The nanobody covered a surface of the Bacillota DUF1413 domain-containing protein where a helix lay beside a strand and a loop, presenting both charged and hydrophobic side chains. The structures and all effects on binding described here were computed, and should be read as plausible estimates rather than measurements.

The target sequence, possibly one domain of the protein, was: MDYSELFEGARKQISIIPDEQIFLAKDLFTGAEWNQLQKGEKLSFGKRFKNAVIDGKFPDVVYIGKAPNNSAQYKKTKRKERNNDETVNL

The starting nanobody was: QVQLVESGGGSAQPGGSLRLSCAVSGSIRGLLLMGWFRQAPGKQRELVARINLYLGEINYADSVKGRFTISRDNGWNTVYLQSNSLKPEDSAVYYCNVGRDDDDDSDSYGYWGQGTQVTVSS

Computed backbone of the complex, before any changes:
């Protein structure tokens, strides 16, 4: 399993997500792409992606908590928030 | 870097009230949960109350539900814990905390205040 390809795909999709949009990890892929992953691969990607977001590897994304179905939720940040030296909007 | 400074601790009688404050300085960007933990001597630190910074969801420990209220100002400069109907088992050091993660490994991902002692007479 090559997580670097999955992360490359995630970065590409994140670049076109509108500011302030809330999304799930699976939303970074087509249904066909996501459904090719086994359950364990989906869980492993989800954890790796969350950790990468928390660690700042995706500066245009923040982790905002879990949906009612326990899925991790993320938000695309505004341009000024992505620069780290700007005022933070919550 | 975030700095957290607690105040408002002290002594109370059973049934009394205290209002704890946490002064927050620095950037909270990328952080997730802000709230209060407490630790009594010889016990593990336990969650008291916390707020999700983005979703606004509030969680209370069962032991304080209905008695304690967490709140904050509009800019997240101060977070409060209004602690009513105090009991001797509420005696502990209370810590303000902000963390990045909602998983069990929270101590490695957050910022902690110095703590403020709450003592309720038995």
């Amino acid at each position: 399993m090559d997580y670097s390809e999955l992360f490359e795909g995630a970065r590409k999709q994140i670049s076109i997500i509108p500011d302030e949009q809330i999304f799930l990890a699976k939303d970074l892929f087509t249904g066909a792409e996501w459904n090719q992953l086994q359950k364990g691969e989906k869980l492993s990607f989800g954890k790796r992606f969350k950790n990468a977001v928390i660690d700042g590897k995706f500066p245009d994304v923040v982790y905002i908590g879990k949906a009612p179905n326990n899925s991790a939720q993320y938000k695309k940040t505004k341009r000024k928030e992505r620069n780290n030296d700007e005022t933070v909007n919550l | 870097q975030v700095q957290l400074v607690e105040s408002g601790g002290g002594s109370a009688q059973p049934g009394g009230s205290l209002r704890l404050s946490c002064a927050v300085s620095g950037s909270i960007r990328g952080l997730l949960l802000m709230g209060w933990f407490r630790q009594a001597p010889g016990k593990q630190r336990e969650l008291v109350a916390r707020i999700n910074l983005y979703l606004g969801e509030i969680n209370y420990a069962d032991s304080v539900k209905g008695r304690f209220t967490i709140s904050r100002d509009n800019g997240w400069n101060t977070v409060y814990l209004q602690s009513n109907s105090l009991k001797p088992e509420d005696s502990a050091v209370y810590y303000c905390n902000v963390g990045r993660d909602d998983d069990d490994d929270s101590d490695s991902y957050g910022y902690w205040g110095q703590g403020t002692q709450v003592t309720v007479s038995s």

Residues were numbered sequentially along each chain, not by an antibody scheme. Initially, the binder's Leu32 in CDR1 and Asn52, Tyr54 and Leu55 in CDR2 gathered around target Ile64, while Arg29 reached the backbone of target Pro59. In CDR3, Asp101, Asp102 and Asp103 faced target Lys50. Each mutant was built on and compared with the reference, the best design up to that point.

In silico, serine in place of Asp101 left affinity about the same. The aspartate had formed a salt bridge with target Lys50 and rested against Ile54, whereas serine only grazed them. The two neighbouring aspartates may have made this charge redundant.

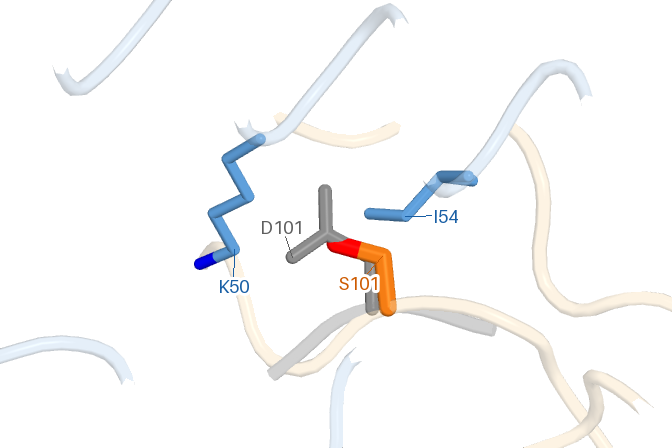
Serine in place of Asp101 beside target Lys50 and Ile54, with old side chains gray, new ones orange and target residues blue. Throughout, dashed lines are the polar contacts of just the one model drawn; the text follows the consensus of the predictions, so the two can differ.

Phenylalanine in place of Ile28, arginine in place of Tyr54 and methionine in place of Leu55 were together predicted to be highly unfavorable. No reliable binding mode emerged. Ile28 had made no stable contact, but Tyr54 and Leu55 had covered target Ile64, so disturbing this hydrophobic patch was a possible cause.

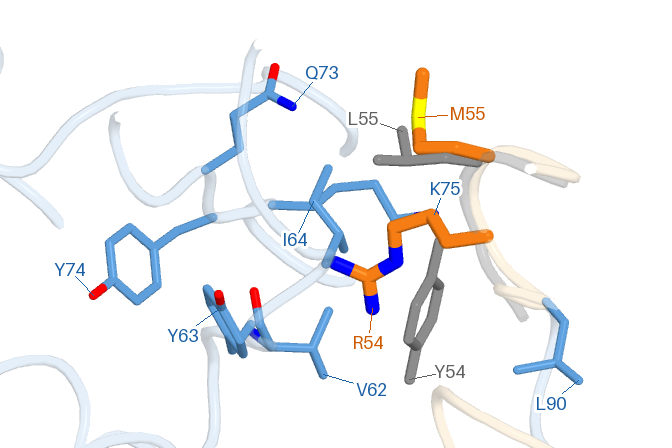
Arginine at 54 and methionine at 55, overlaid on the reference pose near target Val62 and Ile64.

With threonine in place of Glu57, serine in place of Asp107 and arginine in place of Tyr109, the complex was expected to form more readily. Positions 57 and 107 made no lasting contact before or after. Unlike the tyrosine, Arg109 reached the target helix, hydrogen bonding to Asn51, lying against Ile54 and pairing with Asp55. Its long, positive side chain suited that site, although its share of the gain was not isolated. This mutant became the reference.

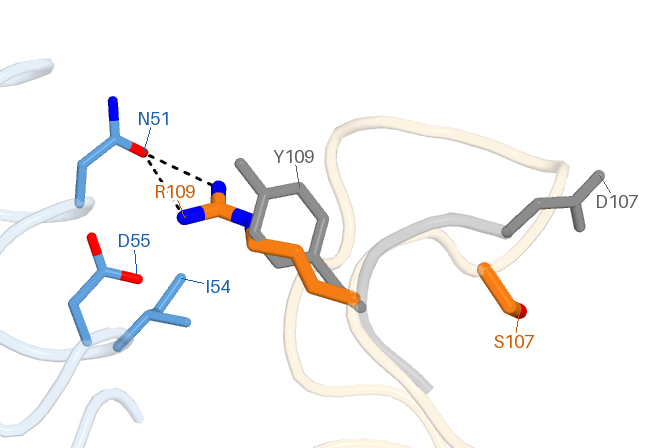
Arginine at 109 and serine at 107, shown with target Asn51, Ile54 and Asp55.

Phenylalanine in place of Arg29, leucine in place of Asn52 and proline in place of Asp101 sharply lowered predicted affinity. The mutant could not be placed with confidence. The replacements lacked the side-chain groups that had bonded to the backbones of target Pro59 and Ile64 and to Lys50, and proline may also have constrained CDR3.

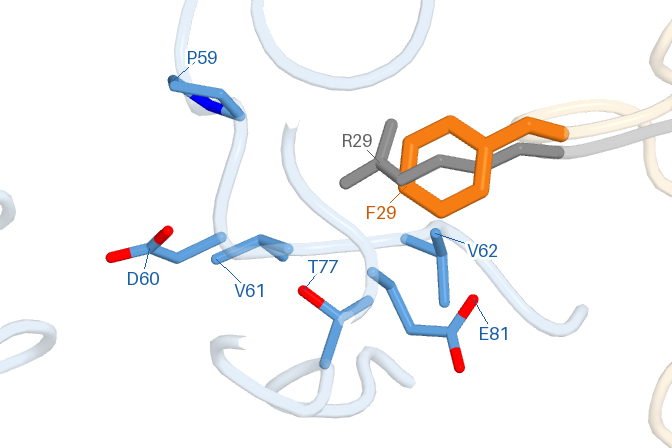
Phenylalanine at 29, overlaid on the reference pose near target Pro59 and Val62.

For isoleucine in place of Arg29, tryptophan in place of Leu32 and tryptophan in place of Arg109, the prediction was strongly unfavorable. The binding mode became uncertain. Both arginines had made polar contacts, and a bulky indole may have fitted poorly where Leu32 had met target Tyr63 and Ile64.

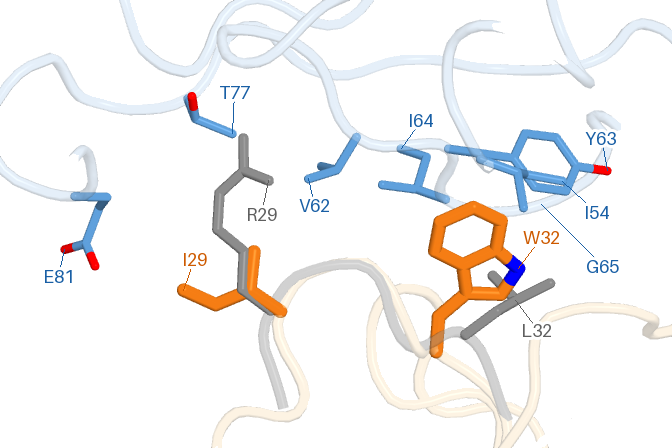
Tryptophan at 32 and isoleucine at 29, overlaid on the reference pose near target Val62, Tyr63 and Ile64.

Given tryptophan in place of Asn52, arginine in place of Asp102 and glutamate in place of Asp103, the modelled complex formed far less readily. No dependable pose remained. Asp102 had paired with target Lys50 and hydrogen bonded to Tyr63, so a positive charge there might have been repelled. The other mutations enlarged residues that had bonded to the Ile64 backbone and to Lys50 and Lys66.

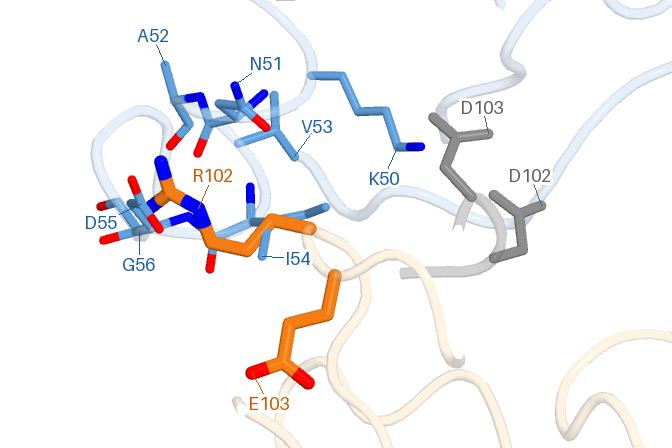
Arginine at 102 and glutamate at 103, overlaid on the reference pose near target Lys50, Asn51 and Ile54.

Leucine in place of Arg29 scarcely altered computed affinity. The hydrogen bond to the target Pro59 backbone disappeared, and leucine merely brushed Val62 and Glu81, suggesting that the bond was dispensable.

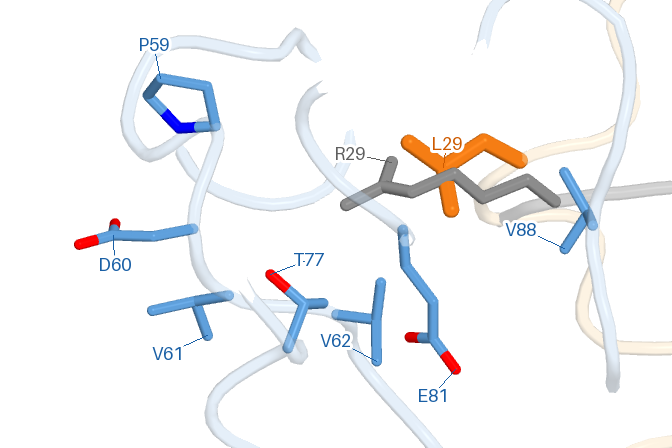
Leucine at 29 near target Pro59, Val62 and Glu81.

Isoleucine in place of Leu31, proline in place of Asp104 and tyrosine in place of Arg109 had essentially no predicted effect. Positions 31 and 104 made no stable contact in either form. Position 109 lost its hold on the helix, and Asp103 lost its salt bridges to target Lys50 and Lys66. The contacts did not explain this tolerance, which cautioned against crediting the earlier gain to Arg109 alone.

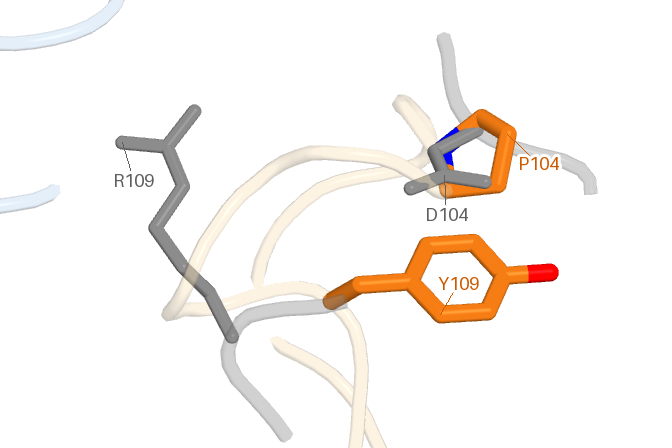
Tyrosine at 109 and proline at 104, with the reference overlaid on the mutant pose and no target residue close enough to draw.

With threonine in place of Ile28, the complex was predicted to form more readily. Neither residue held a contact with the target, but the adjacent Arg29 now lay against target Asp85. The smaller, polar side chain may have acted indirectly through the shape of CDR1. This mutant became the reference, with Arg109 now only grazing the helix.

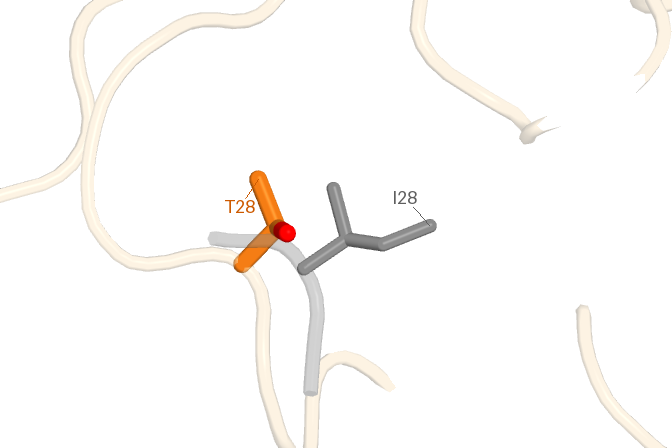
Threonine at 28, with no target residue close enough to draw.

In silico, tryptophan in place of Tyr54, glutamine in place of Asp101 and tyrosine in place of Arg109 greatly reduced affinity. No convincing pose was found. Since losing the charge at 101 or restoring Tyr109 had been tolerated in other mutants, suspicion fell on the larger ring against target Val62 and Ile64, though it was never tested alone.

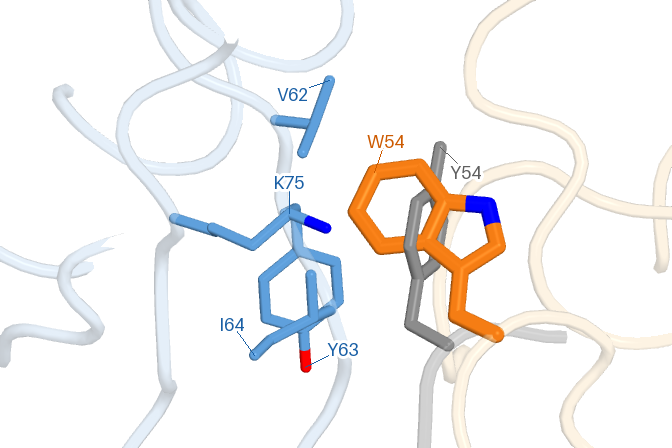
Tryptophan at 54, overlaid on the reference pose near target Val62 and Ile64.

Tyrosine in place of Leu32, histidine in place of Asn52 and lysine in place of Asp103 were modelled as very unfavorable. Tyr32 kept the contacts with target Tyr63 and Ile64 and added Gly65, while His52 preserved the bond to the Ile64 backbone. However, Lys103 lost both salt bridges, perhaps repelled by the target lysines, and the binder shifted. Arg29 moved from Pro59 to Ile54 and Gly56, Leu55 left Ile64, and Asp101 parted from Lys50.

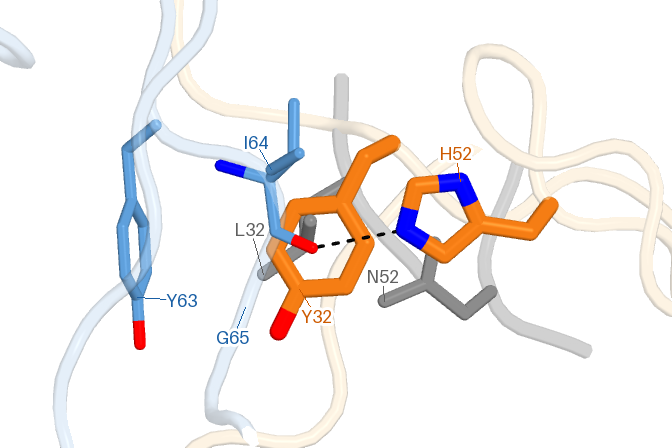
Tyrosine at 32 and histidine at 52 beside target Tyr63, Ile64 and Gly65.

When the binder carried isoleucine in place of Leu32, lysine in place of Asp102 and lysine in place of Arg109, the complex was expected to form much less readily. Its geometry was unresolved. Two mutations were conservative, leaving the charge reversal as the likelier cause: Asp102 had engaged target Lys50, Tyr63 and the backbone of Lys66.

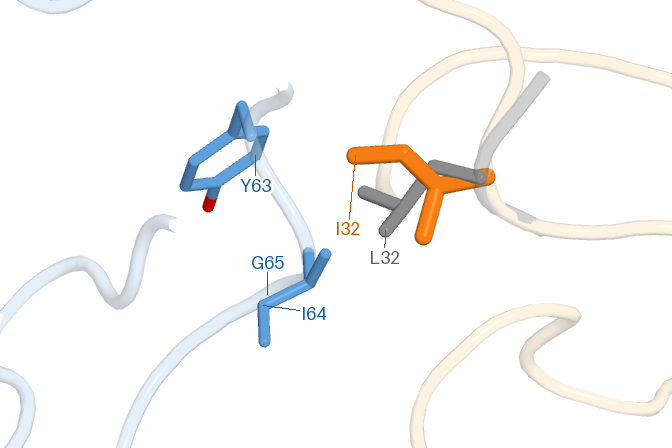
Isoleucine at 32 beside target Tyr63, Ile64 and Gly65.

Asparagine in place of Ser108 left predicted affinity much as it was. Neither small polar residue engaged the target consistently.

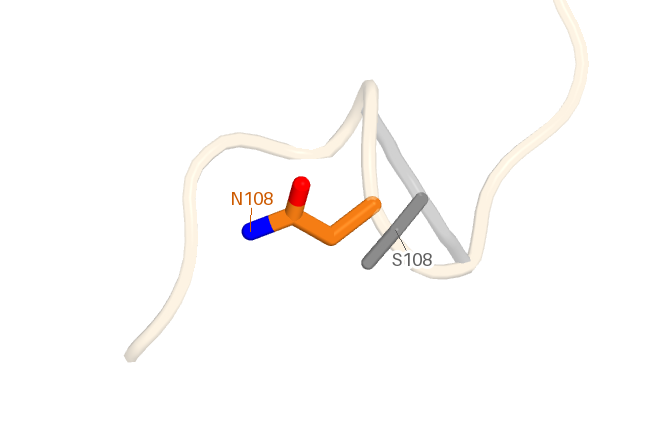
Asparagine at 108, with no target residue close enough to draw.

For lysine in place of Asn52, asparagine in place of Asp102 and serine in place of Asp103, the computed effect was severely unfavorable. The pose could not be established. Even without charge reversal, removing two carboxylates facing target Lys50 may have been costly, although the simultaneous replacement of the residue bonded to Ile64 confounded this reading.

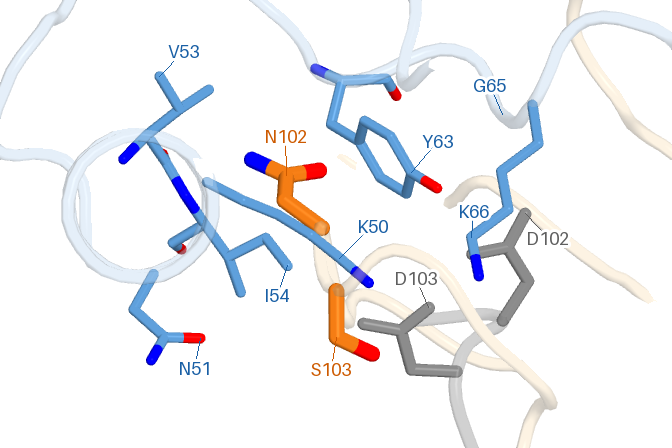
Asparagine at 102 and serine at 103, overlaid on the reference pose near target Lys50, Tyr63 and Lys66.

With histidine in place of Ser27, tyrosine in place of Arg29 and tryptophan in place of Asp102, the modelled complex formed far less readily. No credible arrangement was obtained. Ser27 had made no lasting contact and position 29 had accepted leucine, which pointed tentatively to the loss of Asp102 and its polar bonds.

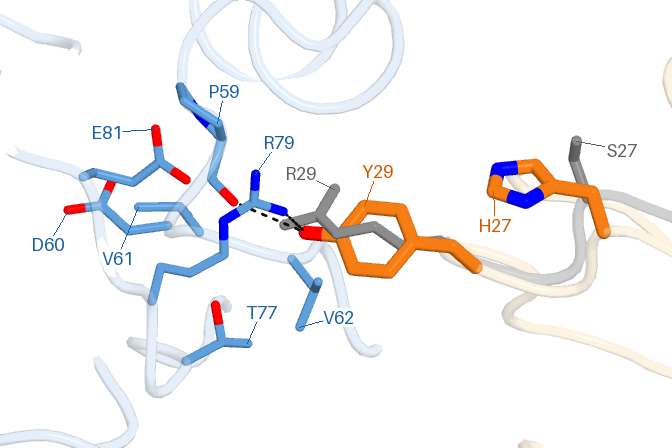
Tyrosine at 29 and histidine at 27 near target Pro59, Val62 and Glu81.

Lysine in place of Tyr54 lowered predicted affinity. It still touched target Ile64 but lost Val62. A flexible, charged chain presumably covered these hydrophobic residues less well than the aromatic ring had.

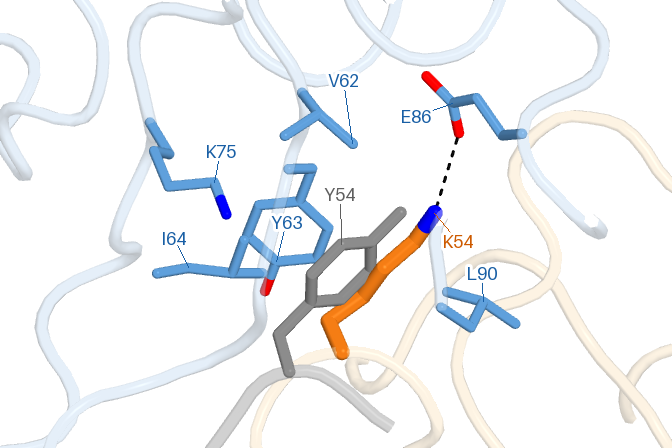
Lysine at 54 near target Val62, Ile64 and Lys75.

Proline in place of Asp104 was computed to be roughly neutral. Position 104 itself held no contact before or after. Arg29 exchanged its packing against target Asp85 for Pro59, and Asp103 lost its bridge to Lys50, again suggesting redundancy around that lysine.

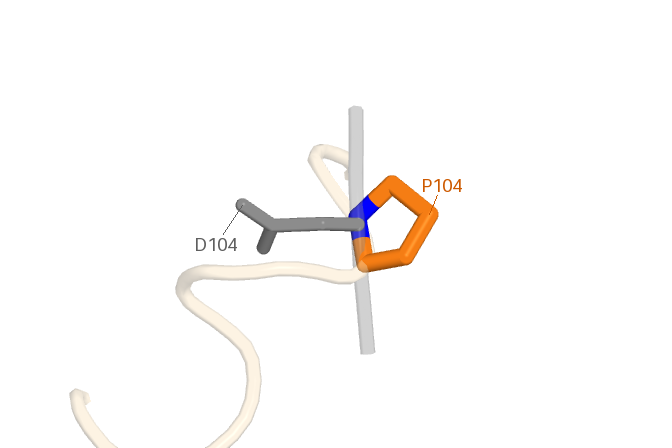
Proline at 104, with no target residue close enough to draw.

With threonine in place of Gly110, the complex was expected to form more readily. Neither residue made a stable target contact, and Arg29 lost its contact with target Asp85, so the interface offered no direct explanation. Replacing a flexible glycine may have steadied CDR3. The mutation was retained.

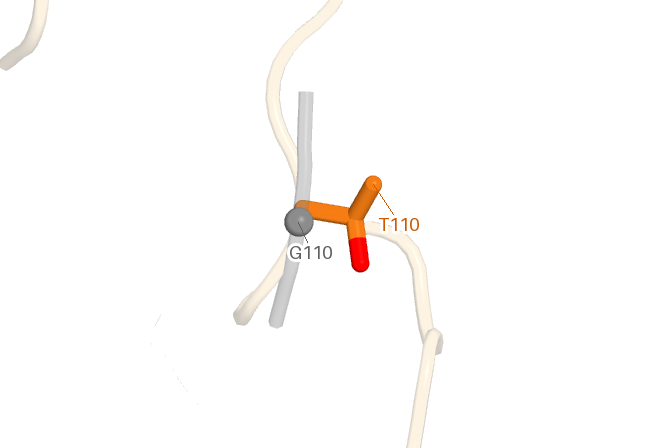
Threonine at 110, with no target residue close enough to draw.

That mutant was the best design overall, carrying Thr28, Thr57, Ser107, Arg109 and Thr110. Its predicted binding was far better than that of the starting nanobody, and its interface was modelled with confidence, with Arg109 again engaging target Asn51, Ile54 and Asp55.

Its sequence was: QVQLVESGGGSAQPGGSLRLSCAVSGSTRGLLLMGWFRQAPGKQRELVARINLYLGTINYADSVKGRFTISRDNGWNTVYLQSNSLKPEDSAVYYCNVGRDDDDDSSSRTYWGQGTQVTVSS

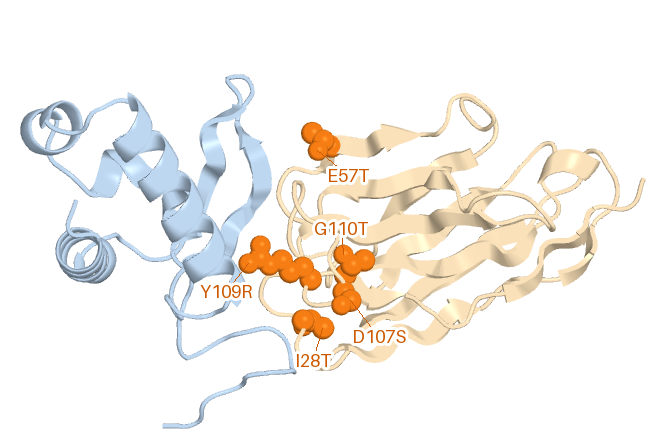
The final complex, with the target pale blue, the binder pale orange and side chains differing from the start as orange spheres.

Taken together, the predictions favored a binder that covered target Val62, Tyr63 and Ile64 with Leu32, Tyr54 and Leu55, bonded to the Ile64 backbone through Asn52, and presented acidic residues to Lys50 and Lys66. Every mutant that replaced Asp102 or Asn52 fared far worse, though always alongside other mutations, whereas Asp101 and Arg29 could each be replaced singly. Arginine at 109 complemented target Asp55 without appearing essential, and threonines at 28 and 110 helped without stable contacts of their own. The predictions argued against lysine at 54 and, less directly, against positive charge at 102 or 103 and bulkier side chains around target Ile64.